Mutations in a minibinder designed against a CatB-related O-acetyltransferase

Target, from Carnobacterium maltaromaticum: MVNLFKKYIKYFMIKIKNRKKRVFFKGVSNIAIDSFFEGNNVINKNCTLEKVFIGYGSYLGVNCNFYKTKIGRFCSISSDVKLINGNHPSSKFVSTHPAFYSVMGQAGFSYTSEQLFKENLYYCEEKDVILNIGNDVWIGQAVMIMEGISIGDGAIIASGAIVTKNVEPYTIVGGVPAKEIKKRFSETQISFLLNEKWWEYSNEKLEENYYLFRDIDIFVKKRD

Starting binder, 63 residues: MDKEERKEIVDELFELAQEFIEEHNINVSFEDFKEEYKEKFYDEDIYELSISLFSDVMKKSKS

Predicted complex (target, then binder):
């Protein structure tokens, strides 16, 4: 019971902290105070977020879980998207059980007093980021994403996929394990978008130019 | 924080407490708490008010 109303108080404090940045929470979520929202975000209910950065304009569906994750700008993240973090040794160690290599207390006991295995894979350990999701990424419902990877700008992850390795920019992937289906645009158009980085435009510039986003051939021409 | 912004925040806190009561099937009359807290703790720090409110809900659920 104490943990339940502690969750509600933390949720409330995060909600009021972000009132003026147009961050909308659509029901109670488990959000650690060290998570950051750039603004114009929607967070649906039952999410679990700890040490998460969410860029401008991005939103989460219901029941998403992220930990030490950087999410870029203008992402569309559907419901039930999960980071799968935590690793067990699959070789050299005789057992996969943490009592033989971990002091983290997963099983309530350990035979070792020394941490003998690195239990997380990081995208960027120096920045304390396990998972990087770029800008303008669309992630379908019920996607699982393994730790230690990057999902490139403009990528699309089909619903139900299990993403086990890096996804290149503007690439559509799907399946279990996720495989490339196709690129969204030509190589020239992708190069242009990655150099233009329109997600870094000021809000005023986006408001004045949103109509150019309707057709990639028009968008690329106007900037040429 | 101005007076109108505080009122909005306090109203949101009471809505959240109502959601907590309903979600956990707590047998408490929230309207009685609402009036008590509006009158007694109006100037209290928002964080402290939230702790007091949820603590009192839990106390009365066990009485």
């Amino acid at each position: 019971m104490v943990n339940l109303f502690k969750k509600y108080i933390k949720y409330f404090m995060i909600k009021i902290k972000n009132r003026k940045k147009r961050v909308f929470f659509k029901g109670v979520s488990n959000i650690a105070i060290d998570s950051f929202f750039e603004g114009n975000n929607v967070i649906n209910k039952n999410c679990t977020l700890e040490k998460v950065f969410i860029g401008y304009g991005s939103y989460l569906g219901v029941n998403c879980n992220f930990y030490k994750t950087k999410i870029g700008r203008f992402c569309s993240i559907s419901s039930d998207v999960k980071l799968i973090n935590g690793n067990h040794p699959s070789s050299k160690f005789v057992s996969t059980h943490p009592a033989f290599y971990s002091v983290m207390g997963q099983a309530g006991f350990s035979y070792t007093s020394e941490q003998l295995f690195k239990e997380n894979l990081y995208y960027c350990e120096e920045k304390d980021v396990i998972l990087n999701i770029g800008n303008d990424v669309w992630i379908g419902q019920a996607v699982m994403i393994m730790e230690g990877i990057s999902i490139g700008d403009g990528a699309i992850i089909a619903s139900g996929a299990i993403v086990t390795k890096n996804v290149e920019p503007y690439t559509i992937v799907g399946g279990v394990p996720a495989k490339e289906i196709k690129k969204r645009f030509s190589e020239t158009q992708i190069s242009f978008l990655l150099n233009e980085k329109w997600w870094e435009y000021s809000n005023e510039k986006l408001e004045e130019n949103y109509y150019l986003f309707r057709d990639i051939d028009i968008f690329v021409k106007k900037r040429d | 924080m101005d007076k109108e912004e505080r009122k909005e925040i306090v109203d949101e806190l009471f809505e959240l407490a109502q959601e907590f009561i309903e979600e956990h099937n707590i047998n408490v009359s929230f309207e009685d708490f609402k009036e008590e807290y509006k009158e007694k703790f109006y100037d209290e720090d928002i964080y402290e008010l939230s702790i007091s409110l949820f603590s009192d809900v839990m106390k009365k659920s066990k009485s």

The site is a largely hydrophobic, helical stretch at the target's N-terminal end, from Leu4 to Ile16, together with its loop residues Met1, Arg19 and Val28. The binder faces it with helices 1 and 3. All structures and outcomes here are computed, and none was measured. Mutations are always in the binder, and each candidate is made from and compared with the best design so far.

The first candidate is Glu23Asn + Phe54Asp. Glu23, in helix 1, grazes target Tyr8, while Phe54, in helix 3, packs against target Phe5, Tyr8 and Ile9. The pair is predicted to be very harmful, and no reliable complex emerges. Placing a charge among hydrophobic side chains is the likelier cause, though the mutations are not separated.

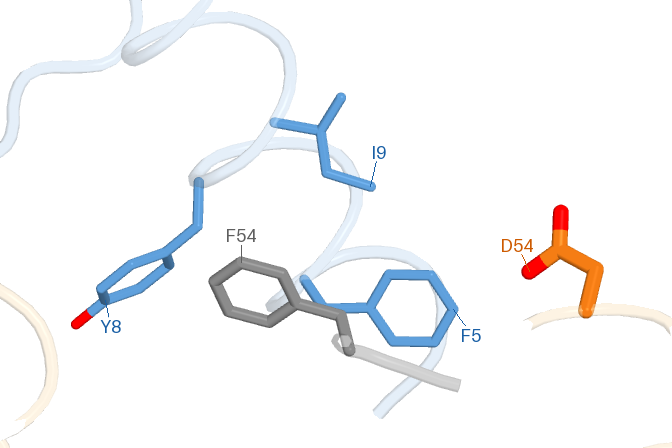
Phe54Asp, overlaid on the earlier pose beside target Phe5, Tyr8 and Ile9, with the old side chain gray, the new one orange and target residues blue. These views use one predicted model apiece and draw its polar contacts as dashes; the description keeps to bonds found in a majority of the models.

Ser50Val alters a helix 3 residue that lightly touches target Ile9 and Phe12. It ranks far worse, with an uncertain binding mode. Valine may be too bulky here, and its branched side chain is also less suited to a helix.

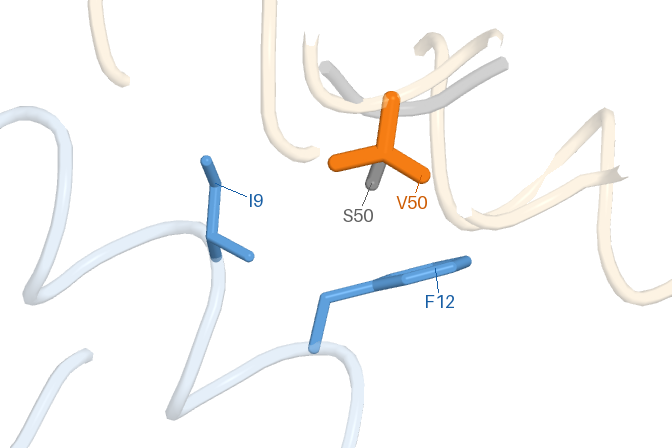
Ser50Val with target Ile9 and Phe12.

Glu48Asp + Ile51Val shortens two helix 3 side chains. Glu48 has no lasting target contact, and Ile51 rests on target Ile9. The change is predicted to be harmless but brings no gain, so it is not kept. Asp48 stays clear of the target and Val51 still reaches Ile9, suggesting that the lost methyl group is dispensable.

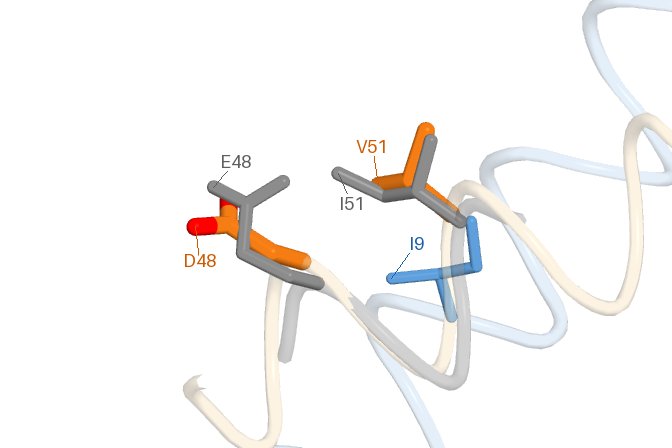
Ile51Val and Glu48Asp with target Ile9.

Glu8Gln removes a helix 1 charge that forms a salt bridge with target Arg19. The ranking hardly moves, and Glu8 stays. Gln8 hydrogen-bonds to the same arginine, which apparently serves about as well.

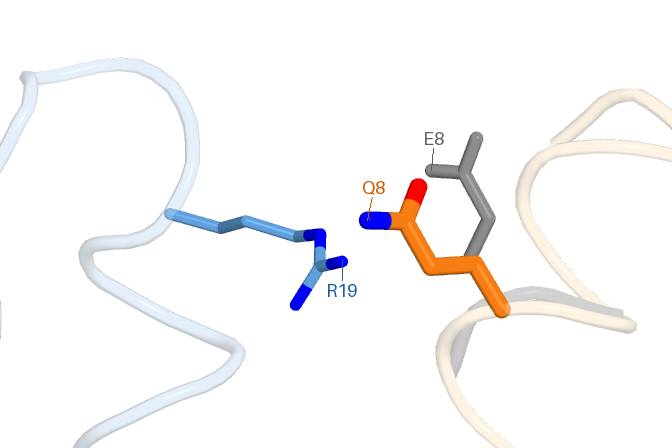
Glu8Gln with target Arg19.

Ile9His + Phe20Leu changes two hydrophobic residues of helix 1. Binder Ile9 lies against target Phe12, Ile16 and Arg19, and Phe20 against target Leu4, Phe5 and Tyr8. This candidate ranks about the same and is set aside. His9 retains only target Ile16, while Leu20 keeps all three partners. Binder His24 stops packing on target Tyr8, but Ser50 settles against target Phe12 and Met58 against target Val2, so gains may offset losses.

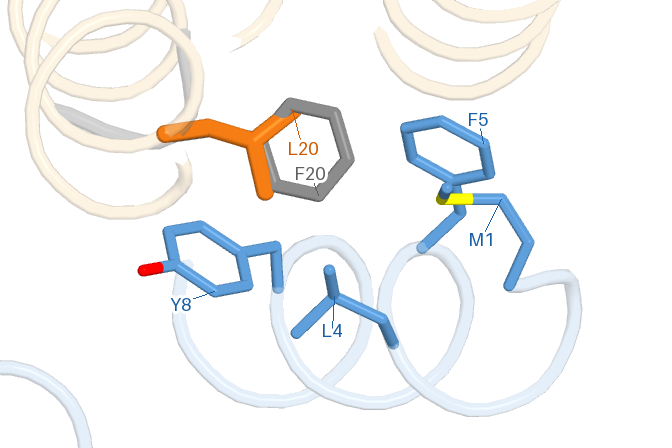
Phe20Leu with target Met1, Leu4, Phe5 and Tyr8.

In Leu13Ile + Phe54His, the leucine being replaced packs on target Phe12 from helix 1, and the phenylalanine covers target Phe5, Tyr8 and Ile9. The result ranks far worse, and the binder cannot be placed with confidence. Histidine keeps a ring but is smaller and more polar, which may suit this patch poorly. The altered branching at position 13 could also contribute.

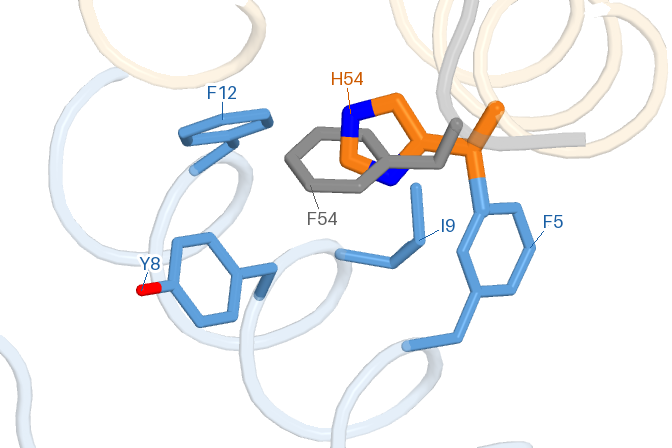
Phe54His with target Phe5, Tyr8, Ile9 and Phe12.

Glu19Ser trims a helix 1 residue that only brushes target Val28. It is predicted to be neutral and is not adopted. Ser19 makes no persistent contact, so the glutamate's slight touch probably adds little.

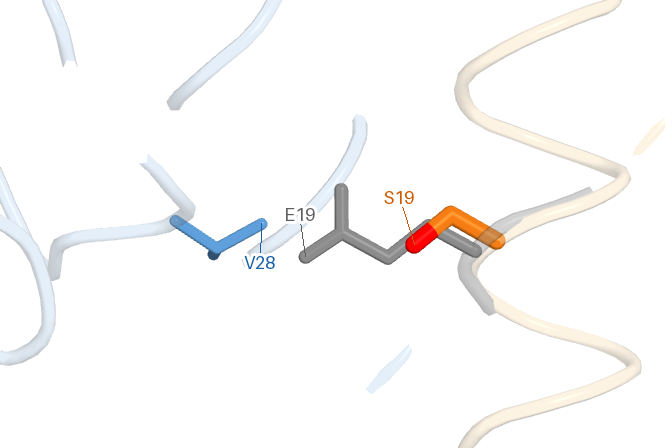
Glu19Ser with target Val28.

Glu12Lys reverses the charge of another helix 1 residue salt-bridged to target Arg19. The prediction is that this is very harmful, and no dependable pose remains. Lysine cannot form that bridge and would probably be repelled by Arg19 and the nearby target Lys15.

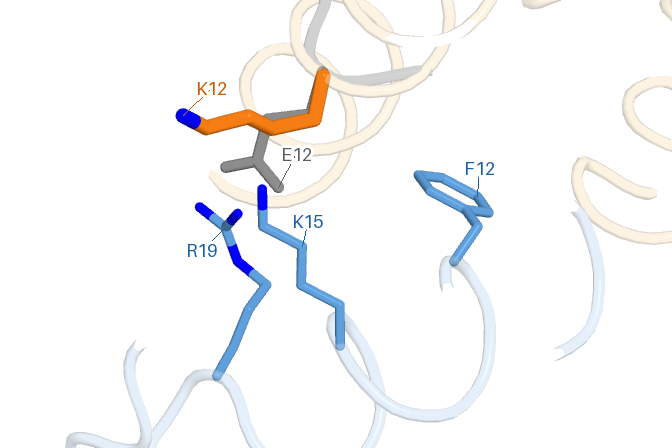
Glu12Lys, overlaid on the earlier pose, with target Phe12, Lys15 and Arg19.

Glu5Trp + Glu23Lys replaces two acids in helix 1. Glu5 has slight contact with target Arg19 and Lys20, and Glu23 with target Tyr8. The candidate ranks worse. Trp5 packs on target Arg19, binder Ile9 loses its contact with that arginine, and Lys23 still only skims Tyr8. The tryptophan may displace useful packing, or the loss of negative charge may be unfavorable against this lysine-rich stretch of the target.

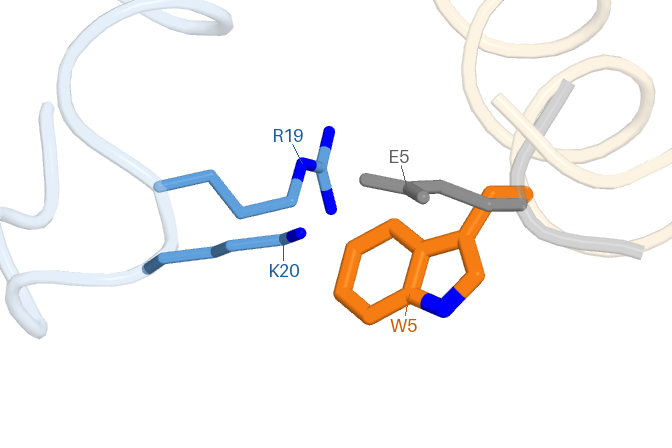
Glu5Trp with target Arg19 and Lys20.

Next comes Leu16Met + Ser50Gly. Leu16, in helix 1, sits against target Tyr8, Tyr11 and Phe12, and Ser50 just reaches target Ile9 and Phe12. Together the mutations are predicted to be harmful, leaving the pose in doubt. Flexible methionine may fit the aromatic rings less snugly, and glycine may loosen helix 3.

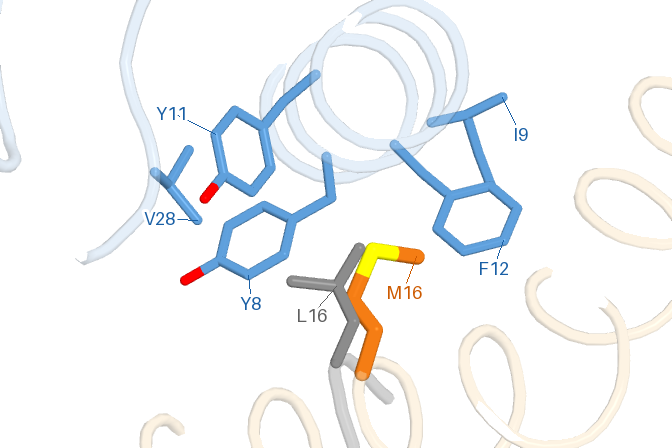
Leu16Met with target Tyr8, Ile9, Tyr11, Phe12 and Val28.

Leu13Glu + Tyr47Leu affects both contacting helices, with Leu13 resting on target Phe12 and Tyr47 on target Ile9 and Met13. It ranks worse and yields no convincing complex. A carboxylate is a poor partner for the phenylalanine, and leucine may not span the surface the tyrosine covers. Either could explain the result.

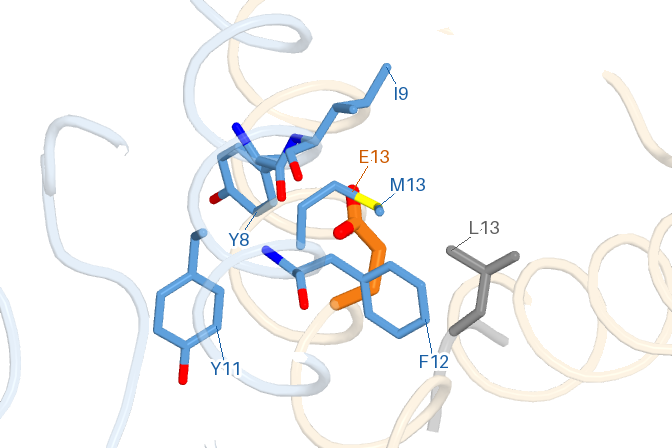
Leu13Glu, overlaid on the earlier pose, with target Tyr8, Ile9, Tyr11, Phe12 and Met13.

Glu23Tyr + Phe54Pro revisits the light contact with target Tyr8 and the ring that packs on target Phe5, Tyr8 and Ile9. This combination is predicted to be very harmful, again without a trustworthy pose. Proline removes the ring and probably distorts helix 3. All three candidates lacking Phe54 rank far worse, which points to its importance, although each carries a second mutation.

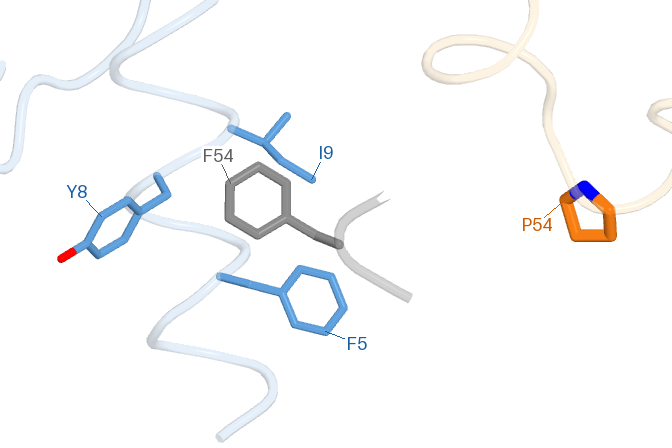
Phe54Pro, overlaid on the earlier pose, with target Phe5, Tyr8 and Ile9.

Glu19Ile puts a hydrophobic side chain where glutamate brushes target Val28. It ranks better and becomes the best design so far. Ile19 lightly touches target Tyr8, a contact too slight to explain the gain clearly. Since serine made no difference, nonpolar bulk seems more relevant than removal of the charge.

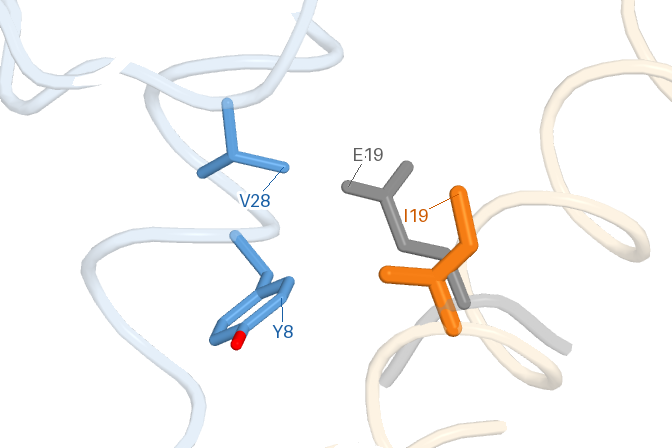
Glu19Ile with target Tyr8 and Val28.

Glu12Gln + His24Ile changes the acid paired with target Arg19 and a helix 1 histidine that packs on target Leu4 and Tyr8, also hydrogen-bonding to the latter. The candidate is predicted to be harmful. Gln12 only grazes target Lys15 and Ile16, Ile24 shifts to target Met1, and binder Tyr47 loses target Ile9. Binder Glu5 now bridges to Arg19, while Ile19 and Glu23 pack on target Tyr8 and Leu4, respectively. These gains apparently fail to make up for the lost contacts.

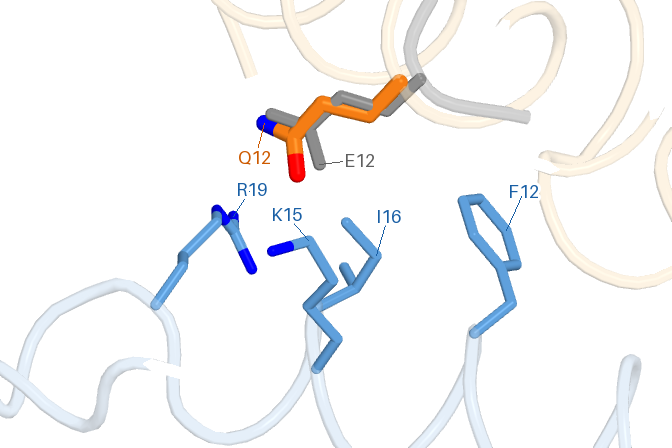
Glu12Gln with target Phe12, Lys15, Ile16 and Arg19.

Ile46Val shortens a helix 3 residue that packs on target Phe12. It is predicted to be harmless, with no advantage, and is not retained. Val46 scarcely reaches the ring, so close packing between these two residues seems unnecessary.

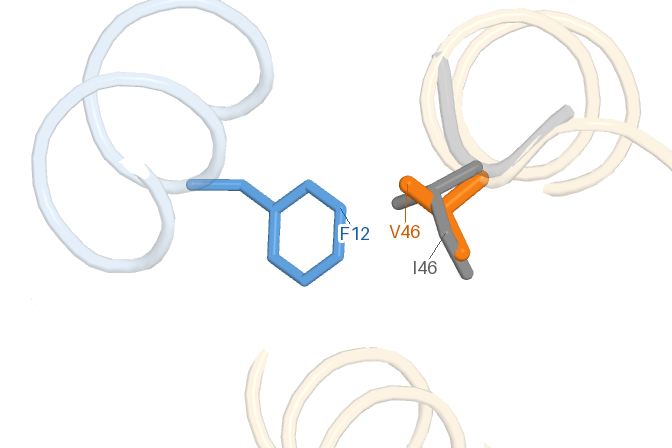
Ile46Val with target Phe12.

Glu12Asp + Leu16Trp shortens the acid that meets target Arg19 and enlarges the residue lying against target Tyr8, Tyr11 and Phe12. It ranks far worse, and its placement is unreliable. Aspartate may fall short of the arginine, and tryptophan may crowd the three rings, but their separate effects are unknown.

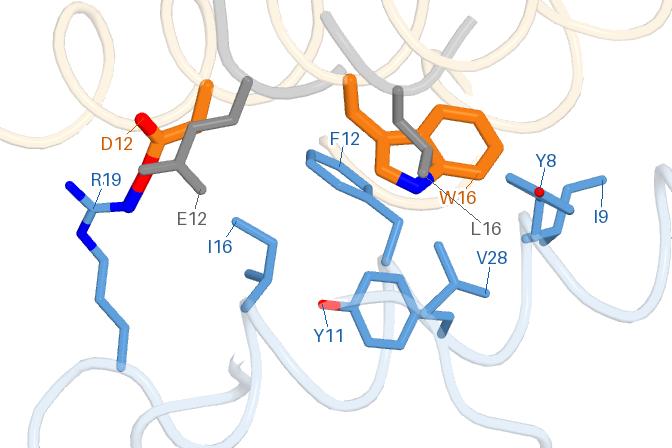
Leu16Trp and Glu12Asp with target Tyr8, Tyr11, Phe12 and Arg19 among the residues drawn.

Ser29Asp + Met58Ile combines a loop position that has no regular target contact with a helix 3 residue that now packs on target Met1, Leu4 and Phe5. The pair is predicted to be helpful, and both mutations are carried forward. Asp29 remains off the interface, and Ile58 keeps Met1 and Phe5. These contacts do not explain the improvement, which might reflect firmer packing by isoleucine or an effect of aspartate on the loop or overall charge.

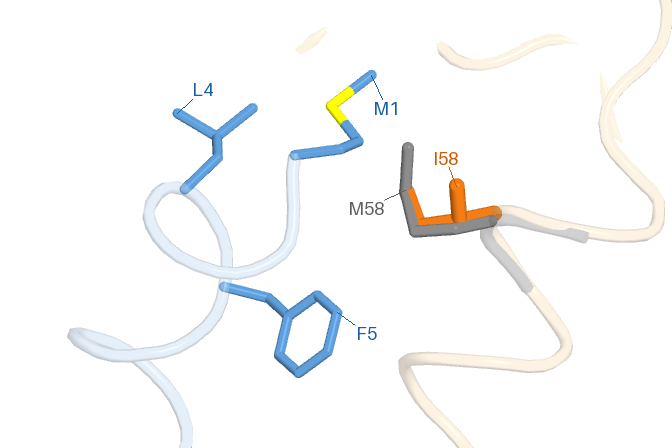
Met58Ile with target Met1, Leu4 and Phe5.

Ile46Leu + Lys60Arg makes two conservative changes in helix 3, where Ile46 packs on target Phe12 and Lys60 has no stable target contact. This candidate ranks better, and both are kept. Leu46 packs on target Ile16 instead, Arg60 stays away from the target, and binder Glu5 gains a salt bridge with target Arg19. A better fit at that end of the site is plausible, though neither mutation can be credited alone.

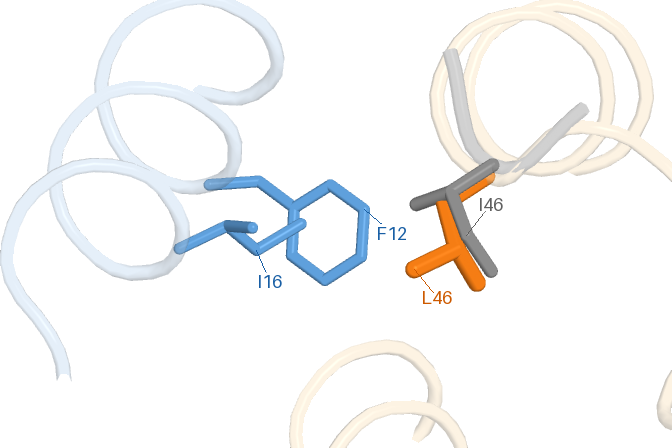
Ile46Leu with target Phe12 and Ile16.

The best design overall carries Glu19Ile + Ser29Asp + Ile46Leu + Met58Ile + Lys60Arg. It ranks far better than the start, and its interface is predicted with confidence.

Final binder: MDKEERKEIVDELFELAQIFIEEHNINVDFEDFKEEYKEKFYDEDLYELSISLFSDVIKRSKS

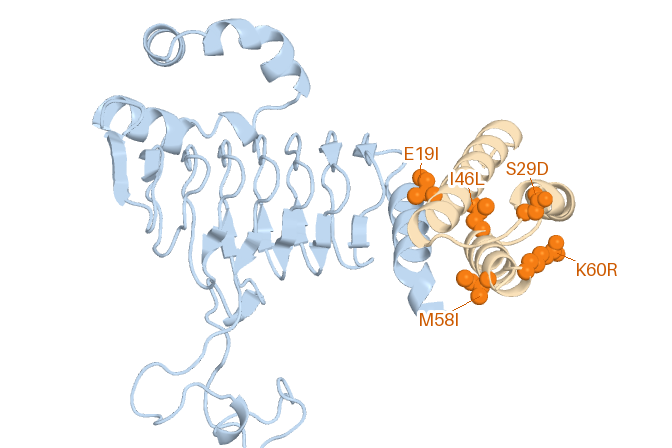
The final complex, with the target pale blue, the binder pale orange and side chains that differ from the start as orange spheres.

The predictions favor a binder that covers the target's hydrophobic helix and presents acids to its Arg19. Binder Glu5, Glu8 and Glu12 all bridge to that arginine, with glutamine tolerated at position 8 and glutamate preferred at 12. The favored core has Phe54 against target Phe5, Tyr8 and Ile9, Leu16 against target Tyr8, Tyr11 and Phe12, Leu13 against target Phe12, and Tyr47 against target Ile9 and Met13, although these four were changed only in pairs of mutations. Small Ser50 fits beside target Phe12, and binder Glu23 and His24 hydrogen-bond to target Tyr8.

Around this core, the predictions favor isoleucine at binder position 19 and, alongside their accompanying mutations, Leu46 and Ile58. Positions 20 and 51 accept somewhat smaller hydrophobic residues, and position 9 accepts histidine, in the combinations tried. The changes to avoid are a positive charge at position 12, valine at 50 and, less certainly, polar residues or proline at 54, a charge at 13 and tryptophan at 5 or 16.